Q: What is the target?

A: It is a bacterial DUF2283 domain-containing protein, possibly just one domain of it, and the binder is a nanobody. All structures and binding outcomes here come from a structure prediction model, with nothing measured in an assay.

Q: What are the starting sequences, and where is the site?

A: The target is: MKVFYDNEVDAAYIKFSNKKPSQVLELSDGFNVDVNEKKEIIGLEILDASKRIPLDSLFNWAIDKKQFITKRKSA

The starting nanobody is: EVQLVESGGGLVQAGGSLRLFCAASGFTVSDYDFAWLRQAPGKRREWVALIYSLGSINYADSVKDRFTISRDNAKNTVSLQMNSLKPEDTAIYFCARRGKPHVDLWGQGTQVTVSS

Structure prediction before any mutation:
Amino acid sequence: MKVFYDNEVDAAYIKFSNKKPSQVLELSDGFNVDVNEKKEIIGLEILDASKRIPLDSLFNWAIDKKQFITKRKSA
Amino acid sequence: EVQLVESGGGLVQAGGSLRLFCAASGFTVSDYDFAWLRQAPGKRREWVALIYSLGSINYADSVKDRFTISRDNAKNTVSLQMNSLKPEDTAIYFCARRGKPHVDLWGQGTQVTVSS
């Protein structure tokens, strides 16, 4: 999963998959979801991101490491 | 060379209409996502409308039902029809070719001034 933010346009993109999207679905104002033909979520676009989420949260990820560590180490 | 050139800006009274055009050179508009953004004096640049290569269209809440983004593949242009204009719509309007979330090509901008 990759998180991108552009401060010139105040937009964020959370990429869940490297597969190509086939459709863009608007969930609500400023929230758009890329999906592929298999209905898999490719990414989430957040427009006017500073107005919609705390920007620091884009750079401060908390992963449940207990679940991650007990199953496998990230390489 | 690839470029975007905006036109159609000007001075208009509140309640009036304008149509902005964005002419693309060096690439095919139907292959890319596009946006109109605007910047008022002393304010940050903000999203106005988006048109995706996959067909979807989004608008900022402040312009919904007043502005219409469209694409003309034969003329290789993107347009923004602006109706019911308000003084707060006064800004420099930029056409942009997008990646996600970045803009990878900017136009030079066209001034829209809405007088009361």

Numbering is sequential along each chain, without an antibody scheme. The site spans several strands and adjoining loops. It mixes nonpolar target residues such as Val9, Val24 and Leu47 with acidic ones such as Asp6, Glu26, Asp34 and Glu45. Each variant mutates the running best, initially the starting nanobody, and is compared with it.

Q: What does p.His102Arg do in CDR3?

A: It is predicted to impair binding. Histidine rests against target Asp6 and hydrogen-bonds to it, whereas the arginine variant cannot be placed reliably. Arginine's charge suits aspartate, but it may be too long here.

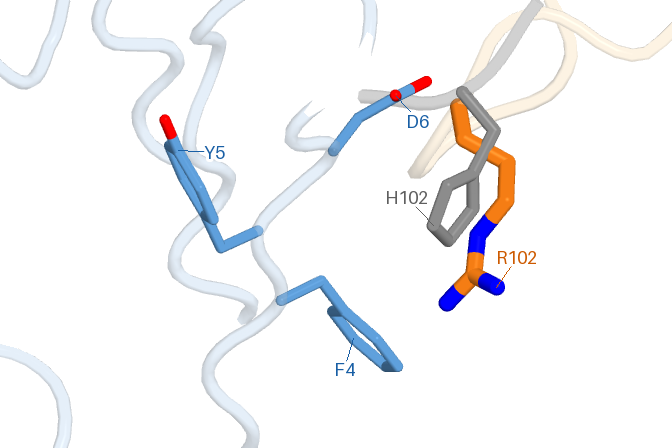
p.His102Arg near target Phe4, Tyr5 and Asp6, with the old side chain gray, the new one orange and target residues blue. Dashes in these pictures mark polar contacts in a single prediction; the discussion ignores those that don't recur across predictions.

Q: And p.Ser56Ile in CDR2?

A: That variant is less likely to bind, by the model. Serine lies against target Val24 and hydrogen-bonds to its backbone. Isoleucine adds bulk and lacks a hydroxyl, which may be why its complex is uncertain.

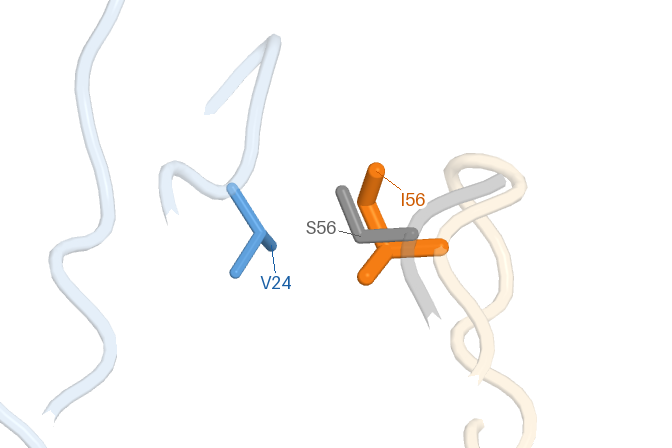
p.Ser56Ile beside target Val24.

Q: What about p.Asn58Asp, also in CDR2?

A: Predicted binding is impaired. Asparagine hydrogen-bonds to target Glu26 and Asn32, while aspartate yields no dependable binding arrangement. It probably brings an unwelcome negative charge to an acidic patch.

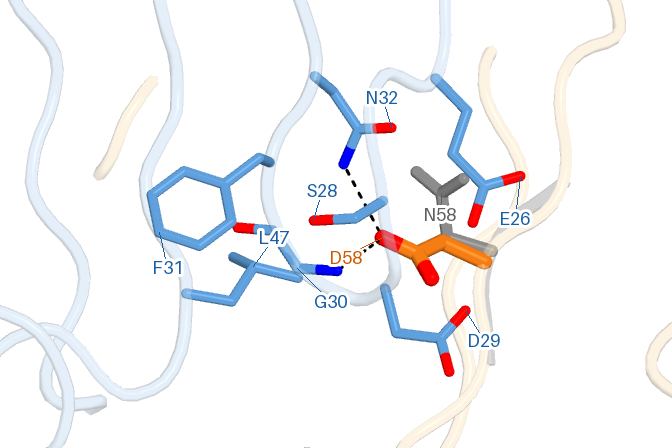
p.Asn58Asp with target residues including Glu26, Asp29 and Asn32.

Q: How does p.Lys100Ser fare in CDR3?

A: The model makes binding less likely. Lysine lies along target Tyr13 and forms a salt bridge with Asp34. The serine variant's placement is unclear, and a short, neutral side chain presumably fills neither role.

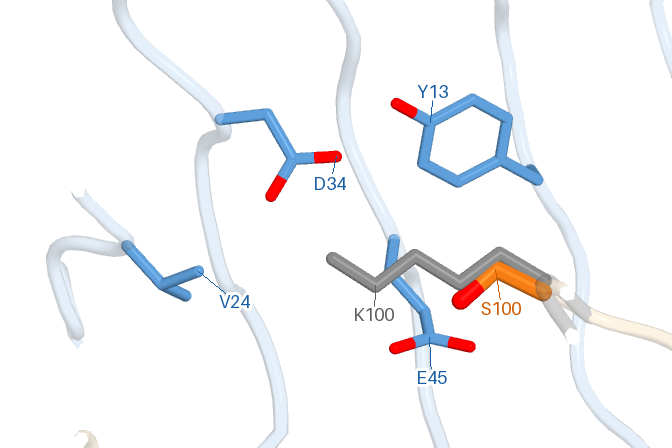
p.Lys100Ser with target Tyr13, Val24, Asp34 and Glu45.

Q: What happens with p.Leu54Val in CDR2?

A: It is predicted to improve binding and becomes the running best. Leucine touches target Pro21 through Val24, but valine only Ser22 and Gln23. Binder Arg44 gains a salt bridge to target Asp10, and binder Asp61 a backbone hydrogen bond to target Asp29, though it also nears the like-charged Glu26. Binder Asn58 loses its bond to that glutamate. The shorter side chain may let the nanobody settle differently.

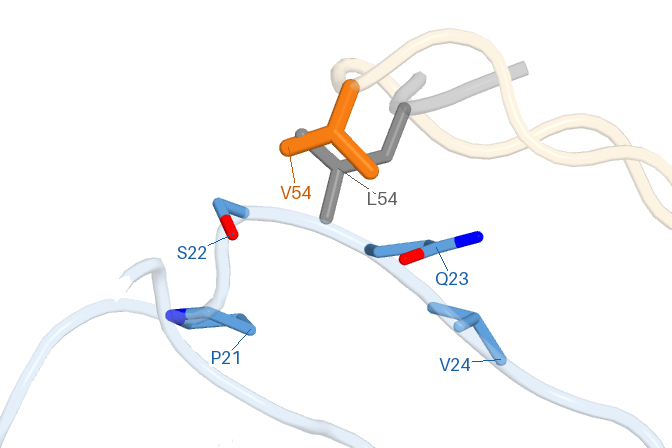
p.Leu54Val with target Pro21, Ser22, Gln23 and Val24.

Q: And p.Val54Ala?

A: This is predicted to impair binding, so valine stays. Alanine merely grazes target Ser22. Binder Pro101 gains contact with target Asp6, but binder Arg44 loses its salt bridge. Valine seems to offer a useful intermediate size.

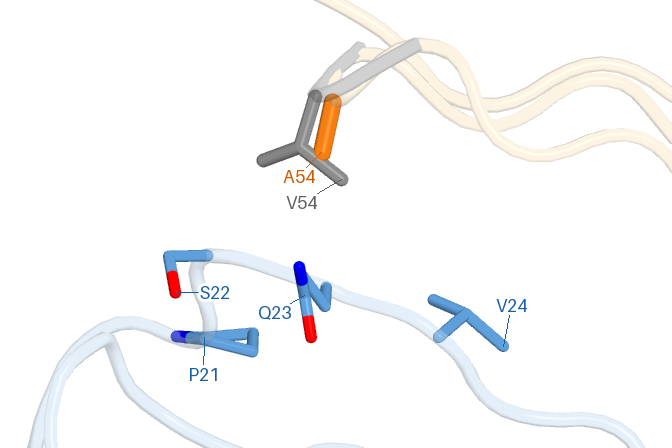
p.Val54Ala with target Pro21, Ser22, Gln23 and Val24.

Q: What does p.Val103Ala do in CDR3?

A: By the model, it makes binding less likely. Both side chains only brush target Asp6 and Val9, so the contacts do not explain the result.

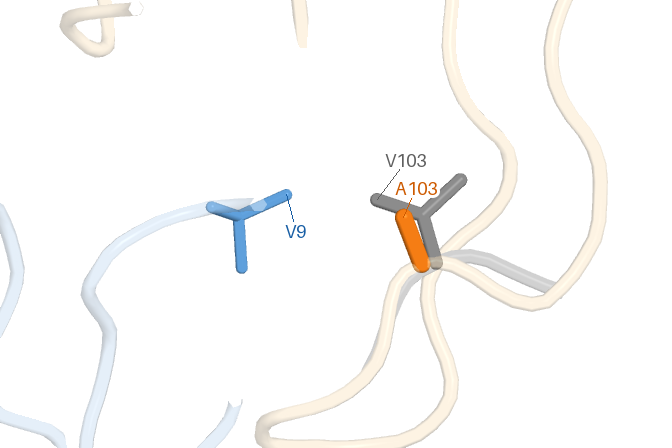
p.Val103Ala beside target Val9.

Q: What about p.Arg98Tyr in CDR3?

A: The variant is more likely to bind, by the model, and is the new running best. Arginine's salt bridge to target Glu45 gives way to a hydrogen bond and close contact from tyrosine, and binder Tyr52 also leans on Glu45. This apparently outweighs binder Leu50 leaving target Leu47, binder Val54 leaving target Gln23, and binder Tyr52 losing its bond to target Asn32.

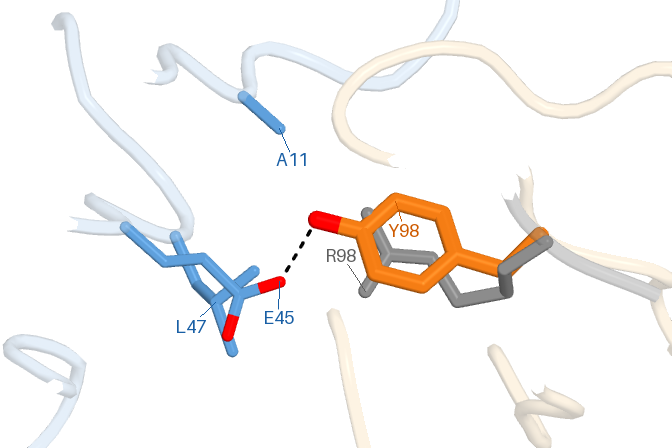
p.Arg98Tyr with target Ala11, Glu45 and Leu47.

Q: How does p.Asn58Tyr compare?

A: Predicted binding is about the same, so asparagine stays. Tyrosine trades the hydrogen bond to target Asn32 for one to Asp29, and lies against Glu26, Gly30 and Leu47. The contacts just lost by binder Leu50, Tyr52 and Val54 return, while binder Arg44 loses a bond to target Ser50. More contact need not mean better predicted binding.

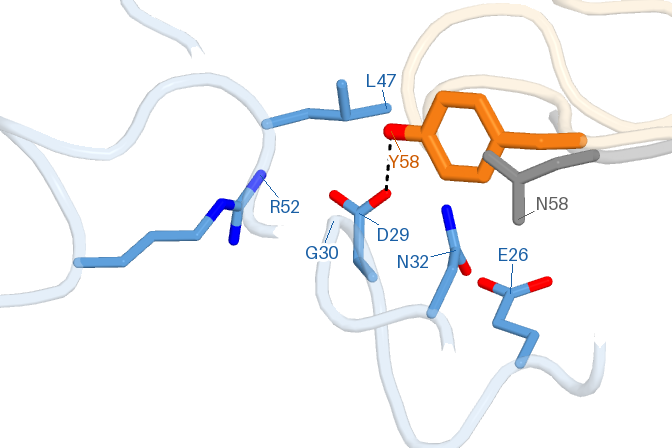
p.Asn58Tyr with target residues including Glu26, Asp29, Gly30, Asn32 and Leu47.

Q: And p.Tyr98His?

A: It is predicted to impair binding. Histidine keeps the hydrogen bond to target Glu45 but no longer nestles against it, suggesting that the bond alone cannot replace tyrosine. Binder Leu50 and Lys100 gain contacts, while binder Tyr52 loses close contact with target Glu45, and binder Trp106 with target Glu8.

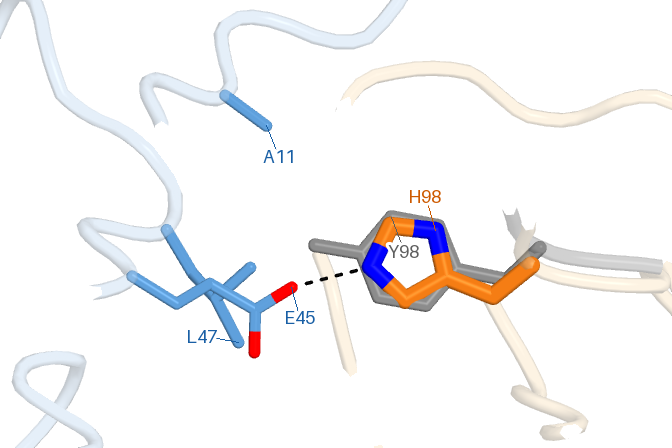
p.Tyr98His with target Ala11, Glu45 and Leu47.

Q: What does p.Tyr52Leu do in CDR2?

A: The variant is far less likely to bind, by the model. Tyrosine sits against target Val24 and Glu45 and hydrogen-bonds to the latter. With leucine, no trustworthy complex emerges, plausibly because both ring and hydroxyl are gone.

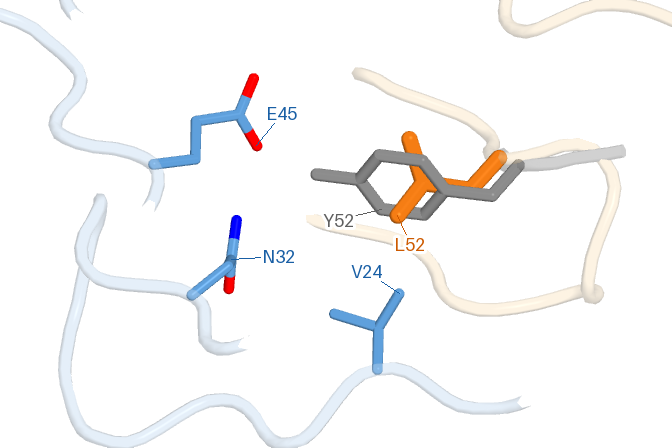
p.Tyr52Leu with target Val24, Asn32 and Glu45.

Q: What about p.Asp104Thr in CDR3?

A: It is predicted to impair binding severely. Aspartate has no stable contact with the target, yet threonine leaves the binding arrangement uncertain. Contacts give no explanation, though an effect on loop shape is possible.

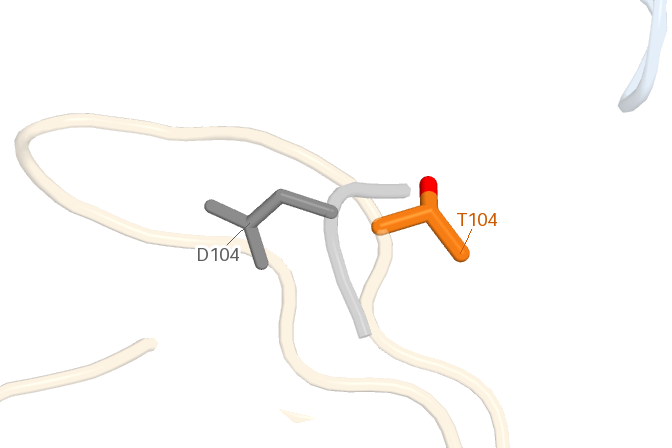
p.Asp104Thr laid onto the earlier design's pose, with no target residue close enough to draw.

Q: And p.Gly99Glu, in the same loop?

A: It is predicted to improve binding and joins the running best. Neither residue consistently touches the target, so contacts cannot account for this. Replacing flexible glycine might steady CDR3.

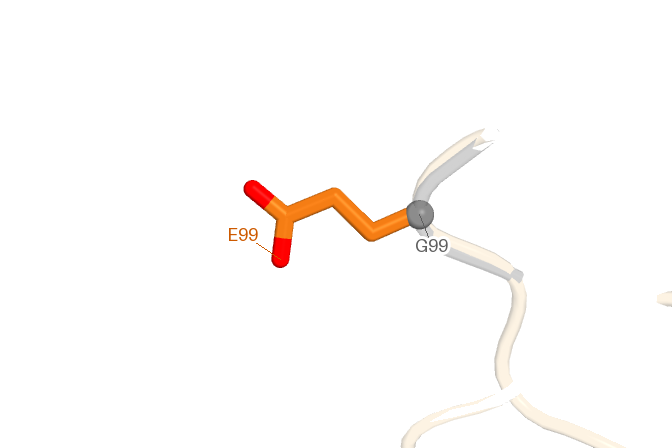
p.Gly99Glu, with no target residue close enough to draw.

Q: How does p.Phe34Met fare in CDR1?

A: The model sees essentially no change in binding, and phenylalanine stays. Neither hydrophobic side chain makes lasting contact with the target.

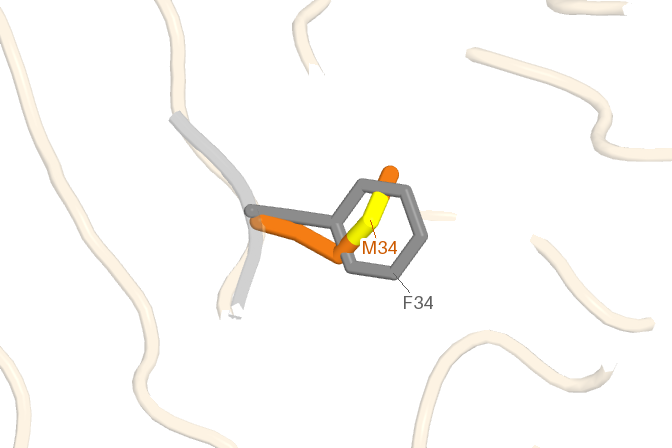
p.Phe34Met, with no target residue near enough to show.

Q: What happens with p.Tyr98Leu?

A: Binding becomes less likely, by the model. Tyrosine's hold on target Glu45 disappears, and leucine finds no regular partner. Nonpolar bulk alone seems insufficient.

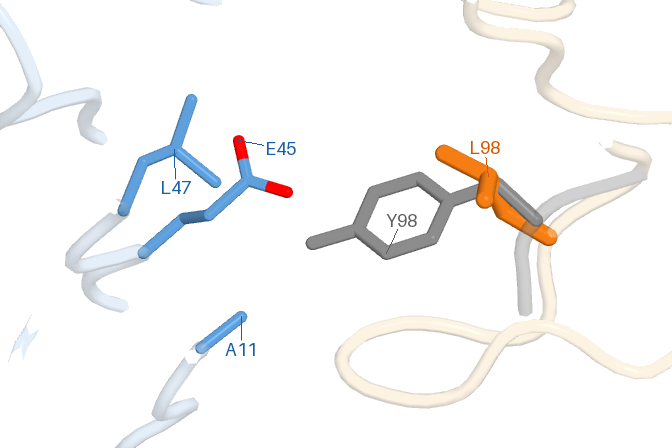
p.Tyr98Leu with target Ala11, Glu45 and Leu47.

Q: And p.Tyr52Arg?

A: This mutation is predicted to impair binding. Arginine still touches target Val24 and forms a salt bridge with Glu45, and binder Leu50 regains target Leu47. However, tyrosine's snug fit against Glu45 and its bond to target Asn32, present again in the running best, are lost. Charge apparently compensates only partly.

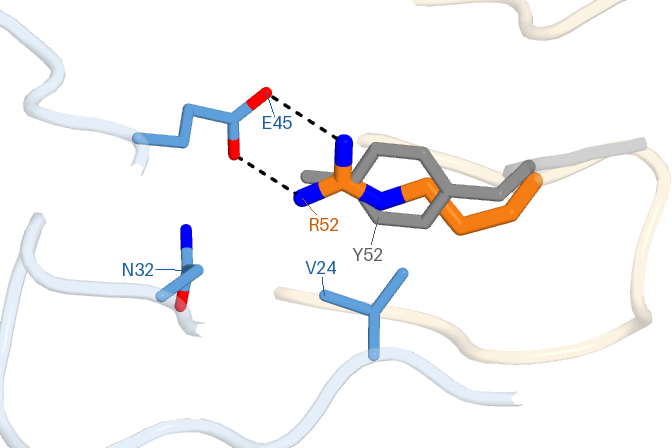
p.Tyr52Arg with target Val24, Asn32 and Glu45.

Q: What does p.Tyr98Asp do?

A: Predicted binding is greatly impaired. In place of tyrosine's hydrogen bond and close fit, aspartate puts a negative charge beside target Glu45, probably repelling it. Binder Tyr52 also loses close contact with that glutamate, and binder Trp106 lets go of target Glu8.

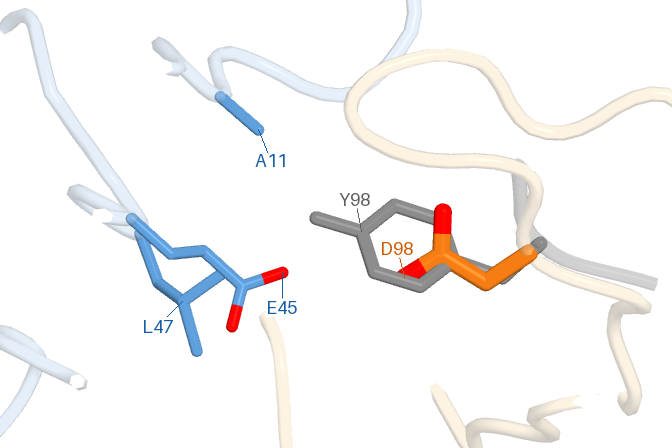
p.Tyr98Asp with target Ala11, Glu45 and Leu47.

Q: What about p.His102Asn?

A: It leaves predicted binding roughly unchanged, so histidine stays. Asparagine likewise touches and hydrogen-bonds to target Asp6, suggesting that a compact polar side chain suffices. Binder Trp47 and Leu50 gain contact with target Asp48 and Leu47, respectively, while binder Trp106 loses its bond to target Glu8.

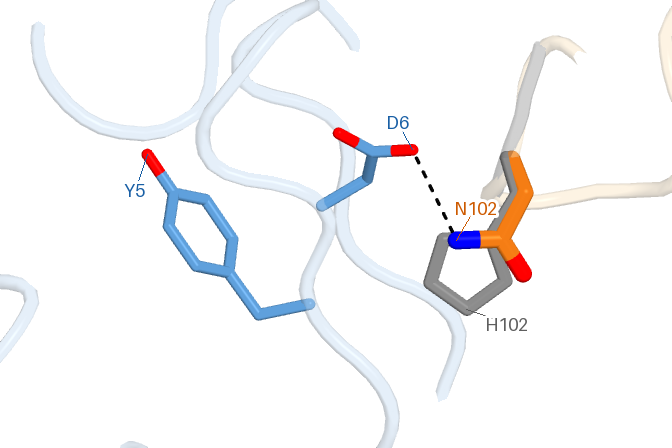
p.His102Asn with target Tyr5 and Asp6.

Q: Which design is best overall?

A: The one carrying p.Leu54Val, p.Arg98Tyr and p.Gly99Glu. By the model, it is far more likely to bind than the starting nanobody, and its interface is predicted with confidence.

Its sequence is: EVQLVESGGGLVQAGGSLRLFCAASGFTVSDYDFAWLRQAPGKRREWVALIYSVGSINYADSVKDRFTISRDNAKNTVSLQMNSLKPEDTAIYFCARYEKPHVDLWGQGTQVTVSS

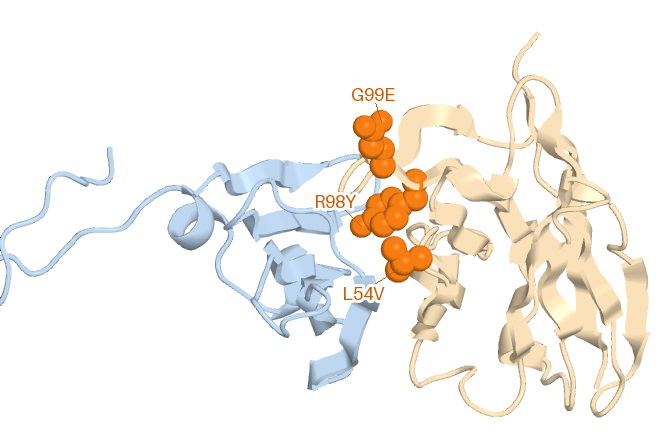
The final complex, with the target pale blue, the binder pale orange and the side chains that differ from the start as orange spheres.

Q: What does this target want from a binder?

A: The predictions favor tyrosines at binder positions 52 and 98, both fitting against and hydrogen-bonding to target Glu45. In CDR2, they favor a medium-sized valine at 54, a small serine at 56 for the backbone of target Val24, and a neutral hydrogen-bonding residue at 58. In CDR3, they favor lysine at 100 for target Tyr13 and Asp34, and histidine or asparagine at 102 for target Asp6. Binder Glu99, Val103 and Asp104 are also preferred, for reasons the contacts leave open.

Binder Leu37, Trp47 and Trp106 surround target Val9, and binder Pro101 lies against target Phe4, Tyr5 and Ala11 through Tyr13, though no variant tests these positions.

The predictions argue against aspartate at binder positions 58 or 98, near the target's acids, and against leucine in place of either tyrosine. Nor do they reward simply answering those acids with positive charge: arginine is less favored at 52, 98 and 102 than neutral, hydrogen-bonding side chains that fit.